# Reshaping a nanobody against the regulatory protein ArsR

Look first at a glutamate. It sits where a helix gives way to a loop in our target, the regulatory protein ArsR from Fluviicola, and the CDR2 loop of our starting nanobody gathers around it. Every structure and outcome here is computed, and none is measured.

Here is the target: MGAIKFANYPQTQIRKSDVARAVSVPARITILKEIIAEGRTNGLYLTEVLRLSQPTIHHHLMVLKSSGLIKGDYFEESYFWYLNSECENELNAISWFLED

And here is the starting binder: QVQLQESGGGLVQAGGSLRLSCAASGNSLSIGYMGWYRQAPGKEREFVAAITVRGRTKYADSVKGRFTISRDNAKNTVYLQMNSLKPEDTAVYYCASNLGLYWGQGTQVTVSS

Predicted starting complex, target first:
């Protein structure tokens, strides 16, 4: 479904749009702030802290992952989410949203 | 945006101690998950220690029991206490934020035998 949506825009504009979408709701800003503070997070903890359903938390994590801001992987049989080490420019660009 | 400034490096005899400091300034991203990395000549940069905002720590096996990381959140400063130094600890030590998104310029630690 997305091929026509991308046809006429430079990849840099698409990337910027994806990053902007990532910070367009408070829940995703909160998730990013938790990862920044602690290095990593997991879905179960986020469900508890944000008081959102597991499917809703999963959706937010997928939006953040597809924006390139976070990655997920297993560590010792538990799944964790952490910042993408290659997203410094993107994080700098959204820093206002992450400041208190 | 984020600036990290290391200090405390220098020349020390084997068996000695040094305390490195890393002061962070800029937006709130600089006060998150913090760590120390090091790079010896001809080698890749390697992880040394990290500390979260809530105080959880992690150490490389090569420094466990000899190095201690700590932080002062009010001062946005992270410290690395390095005891029982060995010539193998000789390297440029870098303070880093958020798994290497922001780096300091480095401070030289030289351990002579």
């Amino acid at each position: 479904m997305g091929a026509i949506k991308f046809a006429n825009y430079p990849q840099t504009q698409i990337r910027k749009s994806d990053v902007a979408r990532a910070v367009s709701v408070p829940a995703r800003i909160t998730i990013l702030k938790e990862i920044i503070a602690e290095g990593r997070t997991n879905g179960l903890y986020l469900t508890e802290v944000l008081r959102l359903s597991q499917p809703t938390i999963h959706h937010h994590l997928m939006v953040l992952k597809s924006s390139g801001l976070i990655k997920g992987d297993y560590f010792e049989e538990s799944y964790f989410w952490y910042l993408n080490s290659e997203c410094e420019n993107e994080l700098n660009a959204i820093s206002w949203f992450l400041e208190d | 945006q984020v600036q990290l400034q290391e200090s405390g490096g220098g020349l020390v005899q084997a068996g000695g101690s040094l305390r490195l400091s890393c002061a962070a300034s800029g937006n709130s991203l600089s006060i998150g998950y913090m760590g120390w990395y090091r790079q010896a000549p001809g080698k890749e940069r390697e992880f040394v220690a990290a500390i979260t905002v809530r105080g959880r720590t992690k150490y490389a096996d090569s420094v466990k029991g000899r190095f201690t990381i700590s932080r002062d959140n009010a001062k946005n400063t992270v410290y690395l206490q390095m005891n029982s130094l060995k010539p193998e600890d000789t390297a440029v030590y870098y303070c880093a934020s958020n798994l290497g998104l922001y780096w300091g310029q480095g401070t030289q630690v030289t351990v002579s035998s």

That glutamate is target E38. Residues belong to the binder unless marked as the target's, and numbering runs sequentially along each chain, without an antibody scheme. Each variant is built on and compared with the parent, meaning the best design so far.

## S to K at position 28, T to I at position 52

The thing to know about this pair of swaps is that it greatly weakens the predicted interaction. In the parent, S28 in CDR1 rests against target E99, and T52 in CDR2 hydrogen-bonds to target E38. The variant cannot be placed reliably. Isoleucine lacks the hydroxyl for that bond, a plausible cost, but either swap could be responsible.

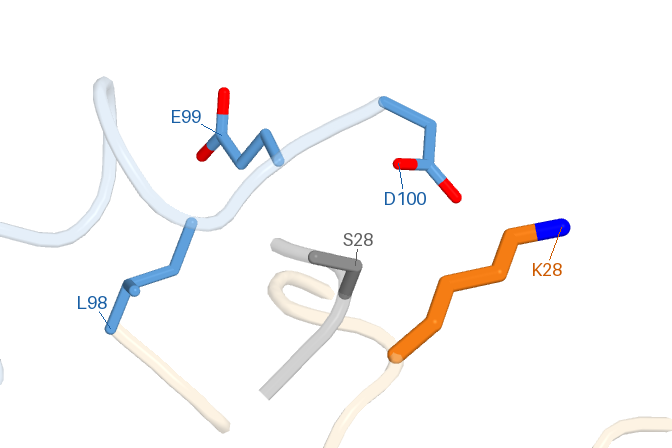
S to K at position 28, overlaid on the parent's pose near target L98, E99 and D100, with the old side chain gray, the new one orange and target residues blue. Dashes in these pictures mark polar contacts in a single prediction; only those that persist from model to model count as bonds in the text.

## L to I at position 29, R to Y at position 54, L to Y at position 99

All told, this variant is predicted to bind far more weakly. The parent's L29 lies against target S95 and L98, R54 forms salt bridges with target E34 and E38, and L99 grazes target G39, Y82 and L83. No dependable pose emerges afterward. Losing a positive charge beside those glutamates is one suspect, though the swaps cannot be separated.

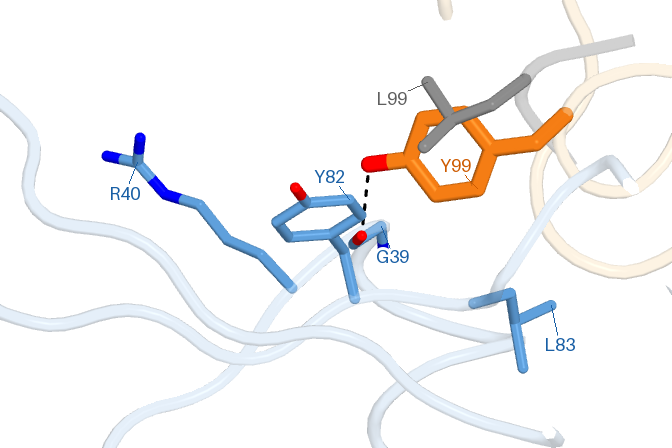
L to Y at position 99, with target G39, R40, Y82 and L83.

## Y to I at position 33, V to A at position 53, Y to S at position 102

The binder is altered in all three CDRs, and its modelled grip is thereby greatly loosened. In the parent, Y33 and V53 hydrogen-bond backbone to backbone with target I36 and A37, respectively, while Y102 leans on target E88 and bonds to target N92. The variant's position is uncertain. Smaller side chains may support these contacts less well, but no single swap can take the blame.

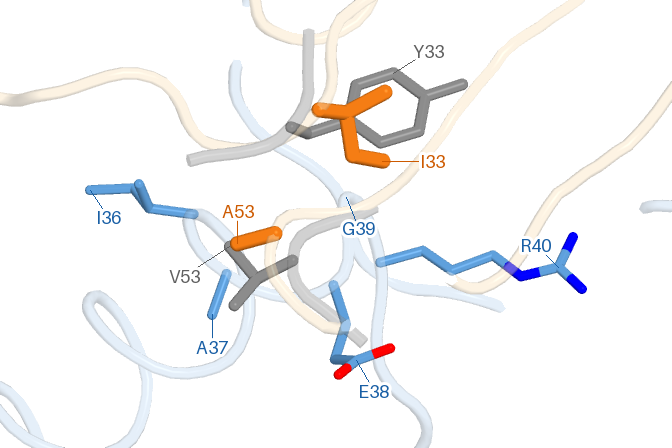
Y to I at position 33 and V to A at position 53, with target I36 through R40.

## T to S at position 52

Against the target, this swap makes for a far worse predicted binder. T52 both touches and hydrogen-bonds to target E38, and with serine the binder finds no convincing placement. Serine keeps the hydroxyl and loses only a methyl group, so the contacts do not explain so large a drop.

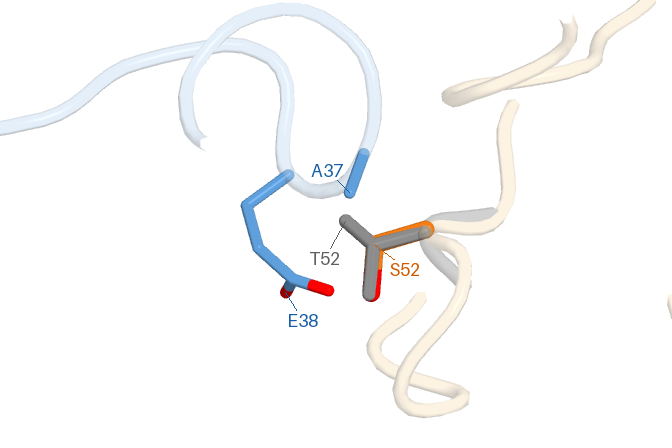
T to S at position 52, overlaid on the parent's pose beside target A37 and E38.

## N to S at position 98

The thing to know about this swap is that it leaves the predicted interaction about the same. N98 in CDR3 sits against target L83, whereas the shorter serine only brushes target I36 and L83. Meanwhile N27 gains a hydrogen bond to target E99, which may offset the lost packing. We keep the parent.

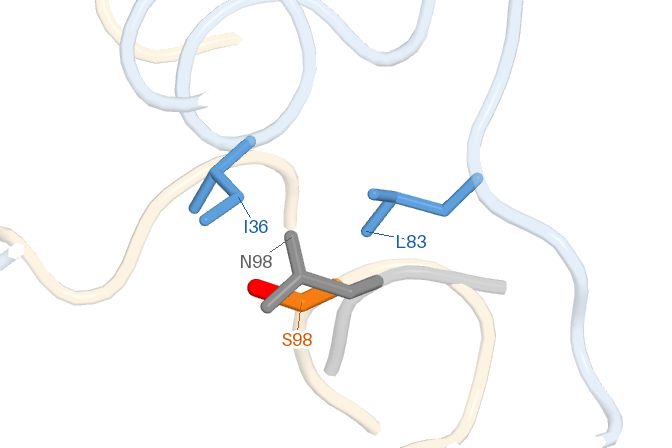
N to S at position 98, with target I36 and L83.

## N to E at position 27

All told, this variant is expected to bind more weakly. N27 in CDR1 has no lasting target contact in the parent, and the variant has no trustworthy pose, so contacts tell us little. Repulsion between the new glutamate and nearby target E99 is one possibility.

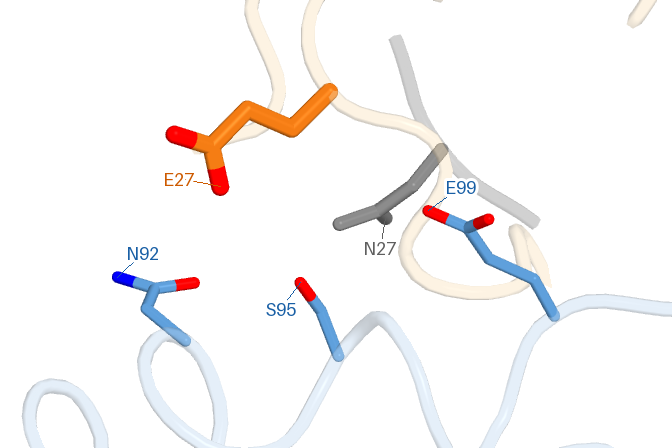
N to E at position 27, with target N92, S95 and E99.

## Y to D at position 33, L to F at position 101

The binder is altered by these two swaps, and its predicted grip slackens sharply. The parent's Y33 covers target E38 and G39, while L101 in CDR3 nestles among target S85, E88 and L91. The variant's contacts cannot be read reliably. Aspartate may sit poorly near target E38, or the rigid phenyl ring may not fit where leucine does.

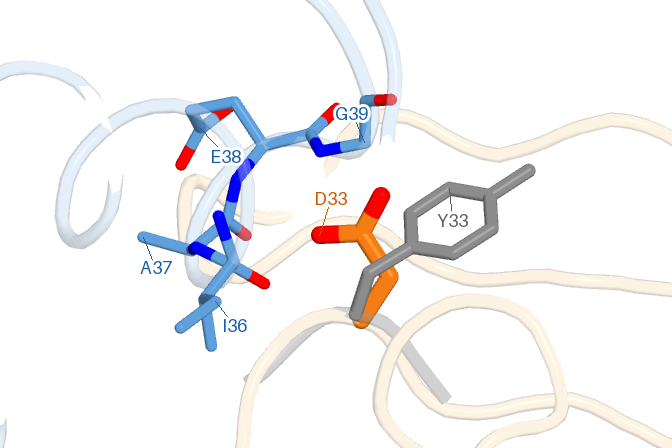
Y to D at position 33, overlaid on the parent's pose along target I36 through G39.

## L to R at position 101

Against the target, arginine here makes for a worse predicted binder. You might expect a salt bridge, since L101 touches target E88, yet no settled pose appears. Leucine also meets target L91, which suggests that this spot values nonpolar packing over an opposite charge.

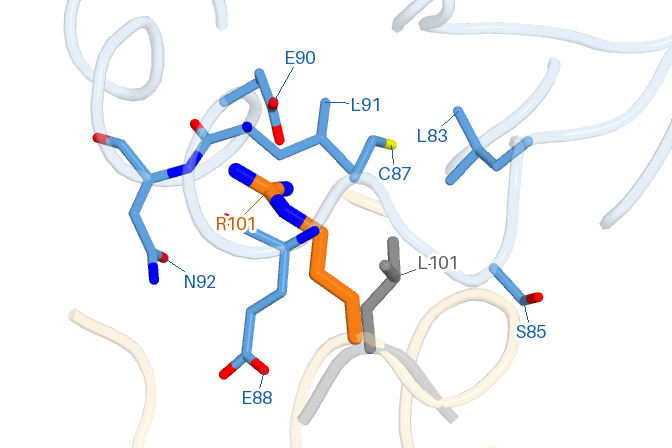
L to R at position 101, overlaid on the parent's pose near target S85, E88 and L91.

## G to L at position 32

The thing to know about this swap is that it severely weakens the modelled interaction. G32 in CDR1 just skims target I36 and A37, and the leucine variant cannot be positioned with confidence. Those same target residues bond to the binder's backbone, so added bulk may block a close approach. The loop may also need glycine's flexibility.

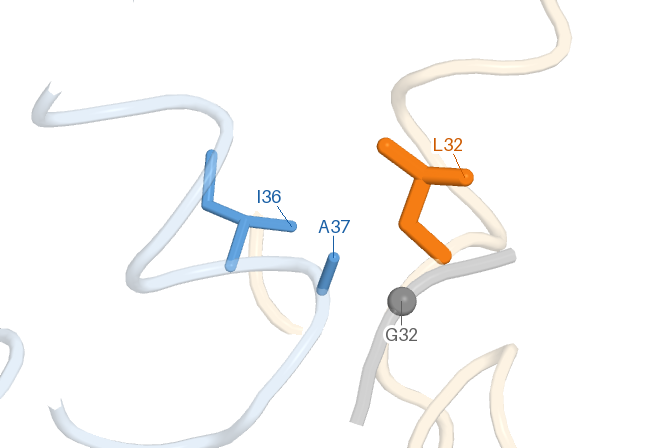
G to L at position 32, with target I36 and A37.

## S to I at position 28, T to S at position 52, R to D at position 56

All told, this variant is predicted to bind far more strongly, and it becomes the parent. Where S28 touched only target E99, I28 also reaches target L98 and adds a backbone hydrogen bond with target E99. S52 keeps the contacts that threonine made with target E38. D56 gives up arginine's salt bridge and hydrogen bond to target E38 and puts a negative charge beside it, though it removes a positive one near target R40. Elsewhere, L29 now meets target N92, L99 settles on target Y82, and K58 approaches the like-charged target R40.

Nonpolar packing by I28 is an attractive explanation, but nothing isolates it. Notice, too, that serine at position 52 fares badly alone, so its effect appears to depend on its company.

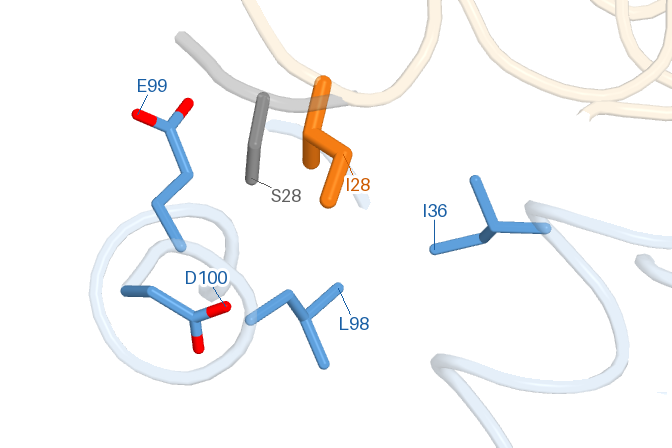
S to I at position 28, with target I36, L98, E99 and D100.

## L to N at position 29, Y to G at position 33, R to Y at position 54

The binder is altered across CDR1 and CDR2, and its computed grip is thereby much loosened. In the new parent, L29 contacts target I36, L91 and N92, and Y33 lies over target E38 and G39. R54 bridges target E34 and E38 and hydrogen-bonds to target Y45. The variant has no credible pose, perhaps because it sheds a nonpolar side chain, a ring and a charge at once.

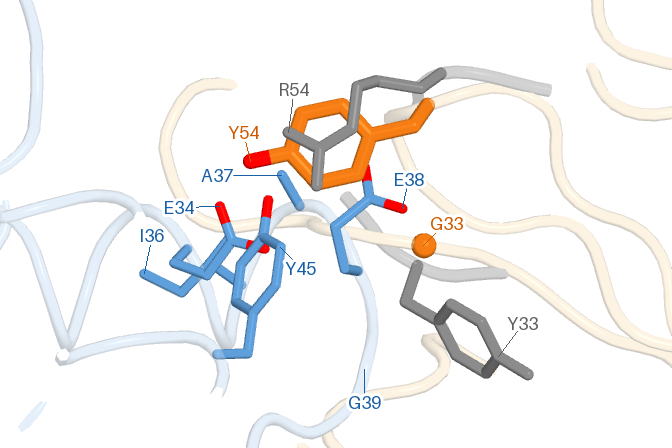
R to Y at position 54 and Y to G at position 33, overlaid on the parent's pose near target E34, I36, E38 and Y45.

## L to K at position 101

Against the target, lysine here makes for a far worse predicted binder. Leucine's fit against target S85, E88 and L91 gives way to an uncertain placement. As with arginine, a long, charged side chain seems a poor substitute for a compact, nonpolar one.

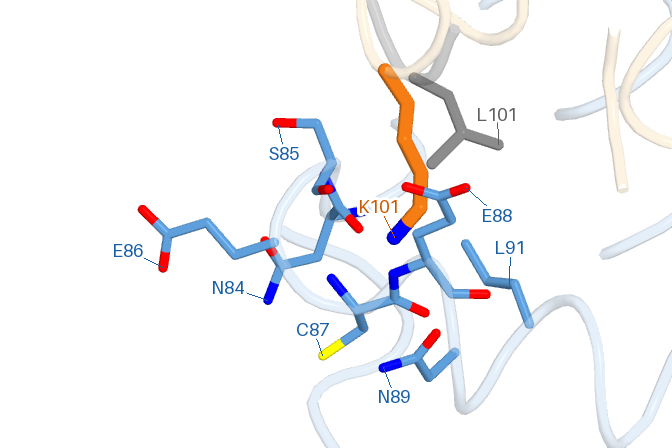
L to K at position 101, overlaid on the parent's pose near target S85, E88 and L91.

## M to K at position 34

The thing to know about this swap is that it strengthens the predicted interaction, so we carry it forward. Neither methionine nor lysine at this CDR1 position holds a steady contact with the target, although I28 now also touches target S95. The effect may be indirect, through the shape of the loop, but the contacts do not establish why.

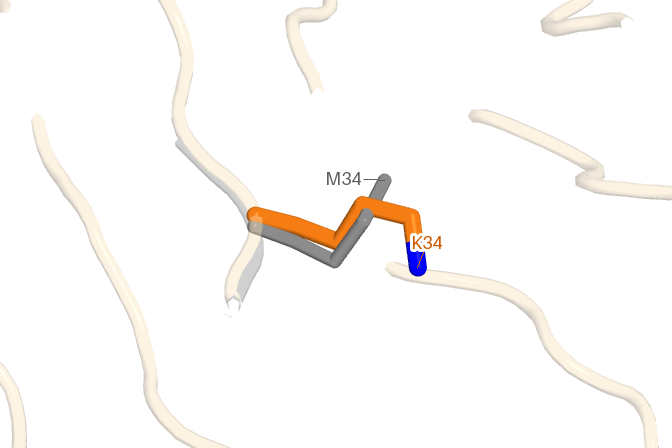
M to K at position 34, with no target residue close enough to draw.

## L to Y at position 29, D to R at position 56

All told, this variant is predicted to bind more strongly, and it takes over as the parent. Y29 keeps leucine's contacts with target I36 and L91, trades target N92 for target L83 and L98, and hydrogen-bonds to the backbone of target L91. Tyrosine seems well suited, with a ring for the nonpolar patch and a hydroxyl for the backbone.

Restoring R56 turns a repulsion with target E38 back into a salt bridge. I28 also picks up target I36 and renews its backbone hydrogen bond with target E99, while Y102 gains a hydrogen bond to target E88. Both swaps look helpful, and we cannot divide the credit.

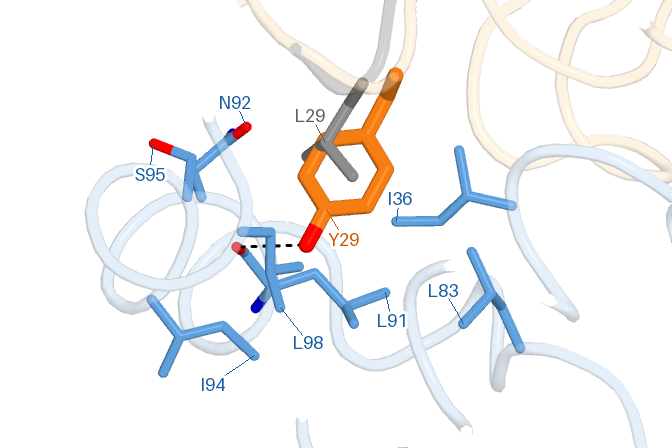
L to Y at position 29, with target I36, L83, L91, N92 and L98.

## Y to E at position 33

The binder is altered by trading a ring for an acid, and its predicted grip stays about as it was. E33 retains tyrosine's backbone hydrogen bond with target I36 and still lies against target E38 and G39. L99 gains contact with target G39, while R54 loses its packing and backbone hydrogen bond with target E38. In this parent, which we keep, the backbone at position 33 seems to matter more than the ring. That cautions against blaming this position for the earlier combined losses.

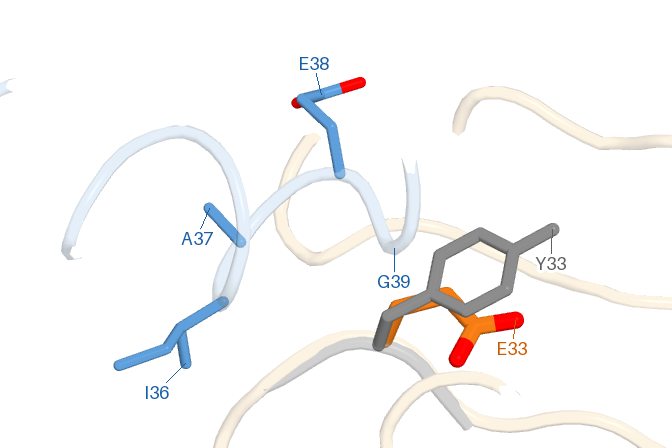
Y to E at position 33, with target I36 through G39.

## L to G at position 99

Against the target, this swap makes for an essentially unchanged binder in the prediction. L99 rests on target Y82, and glycine keeps no steady contact at all, so that packing appears dispensable. The parent stays.

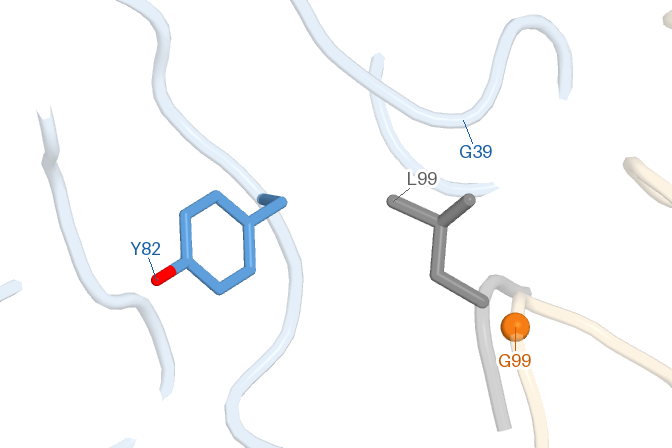
L to G at position 99, with target G39 and Y82.

## The resulting design and what the target asks of it

The best design overall is: QVQLQESGGGLVQAGGSLRLSCAASGNIYSIGYKGWYRQAPGKEREFVAAISVRGRTKYADSVKGRFTISRDNAKNTVYLQMNSLKPEDTAVYYCASNLGLYWGQGTQVTVSS

It carries S to I at position 28, L to Y at position 29, M to K at position 34 and T to S at position 52, with position 56 back at arginine. It is predicted to bind far better than the start, with a confidently modelled interface.

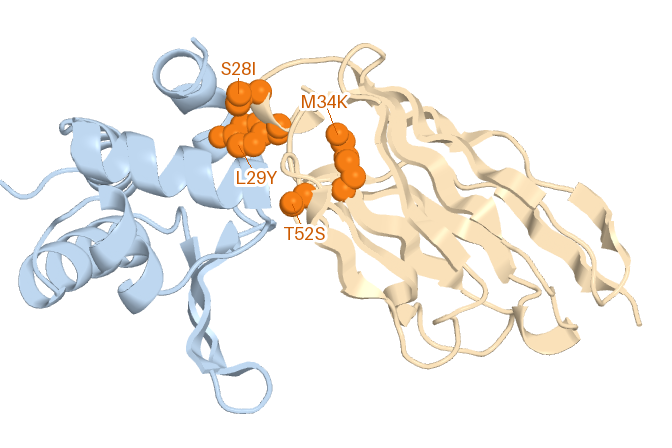
The whole final complex, with the target pale blue, the binder pale orange and the side chains that differ from the start as orange spheres.

So what do the predictions favor? Around target E34 and E38, they favor positive charge and hydrogen bonding from R54, R56 and a hydroxyl at position 52, although a design can improve without R56. Along target I36 and A37, they favor close backbone pairing through positions 33 and 53, with glycine at position 32. On the nonpolar patch of target I36, L83, L91 and L98, they favor designs with isoleucine at position 28 and tyrosine at position 29, neither tested alone. In CDR3, they favor keeping leucine at position 101, beside a Y102 that bonds to target E88 and N92. K34 helps without a direct contact, while positions 98 and 99 each tolerate a smaller residue.

The predictions argue against bulk at position 32, an acid at position 27 and a positive charge at position 101. Replacing R54 also looks risky, though it is only tried alongside other swaps. And even a swap as mild as T to S at position 52 needs judging in the design that will carry it.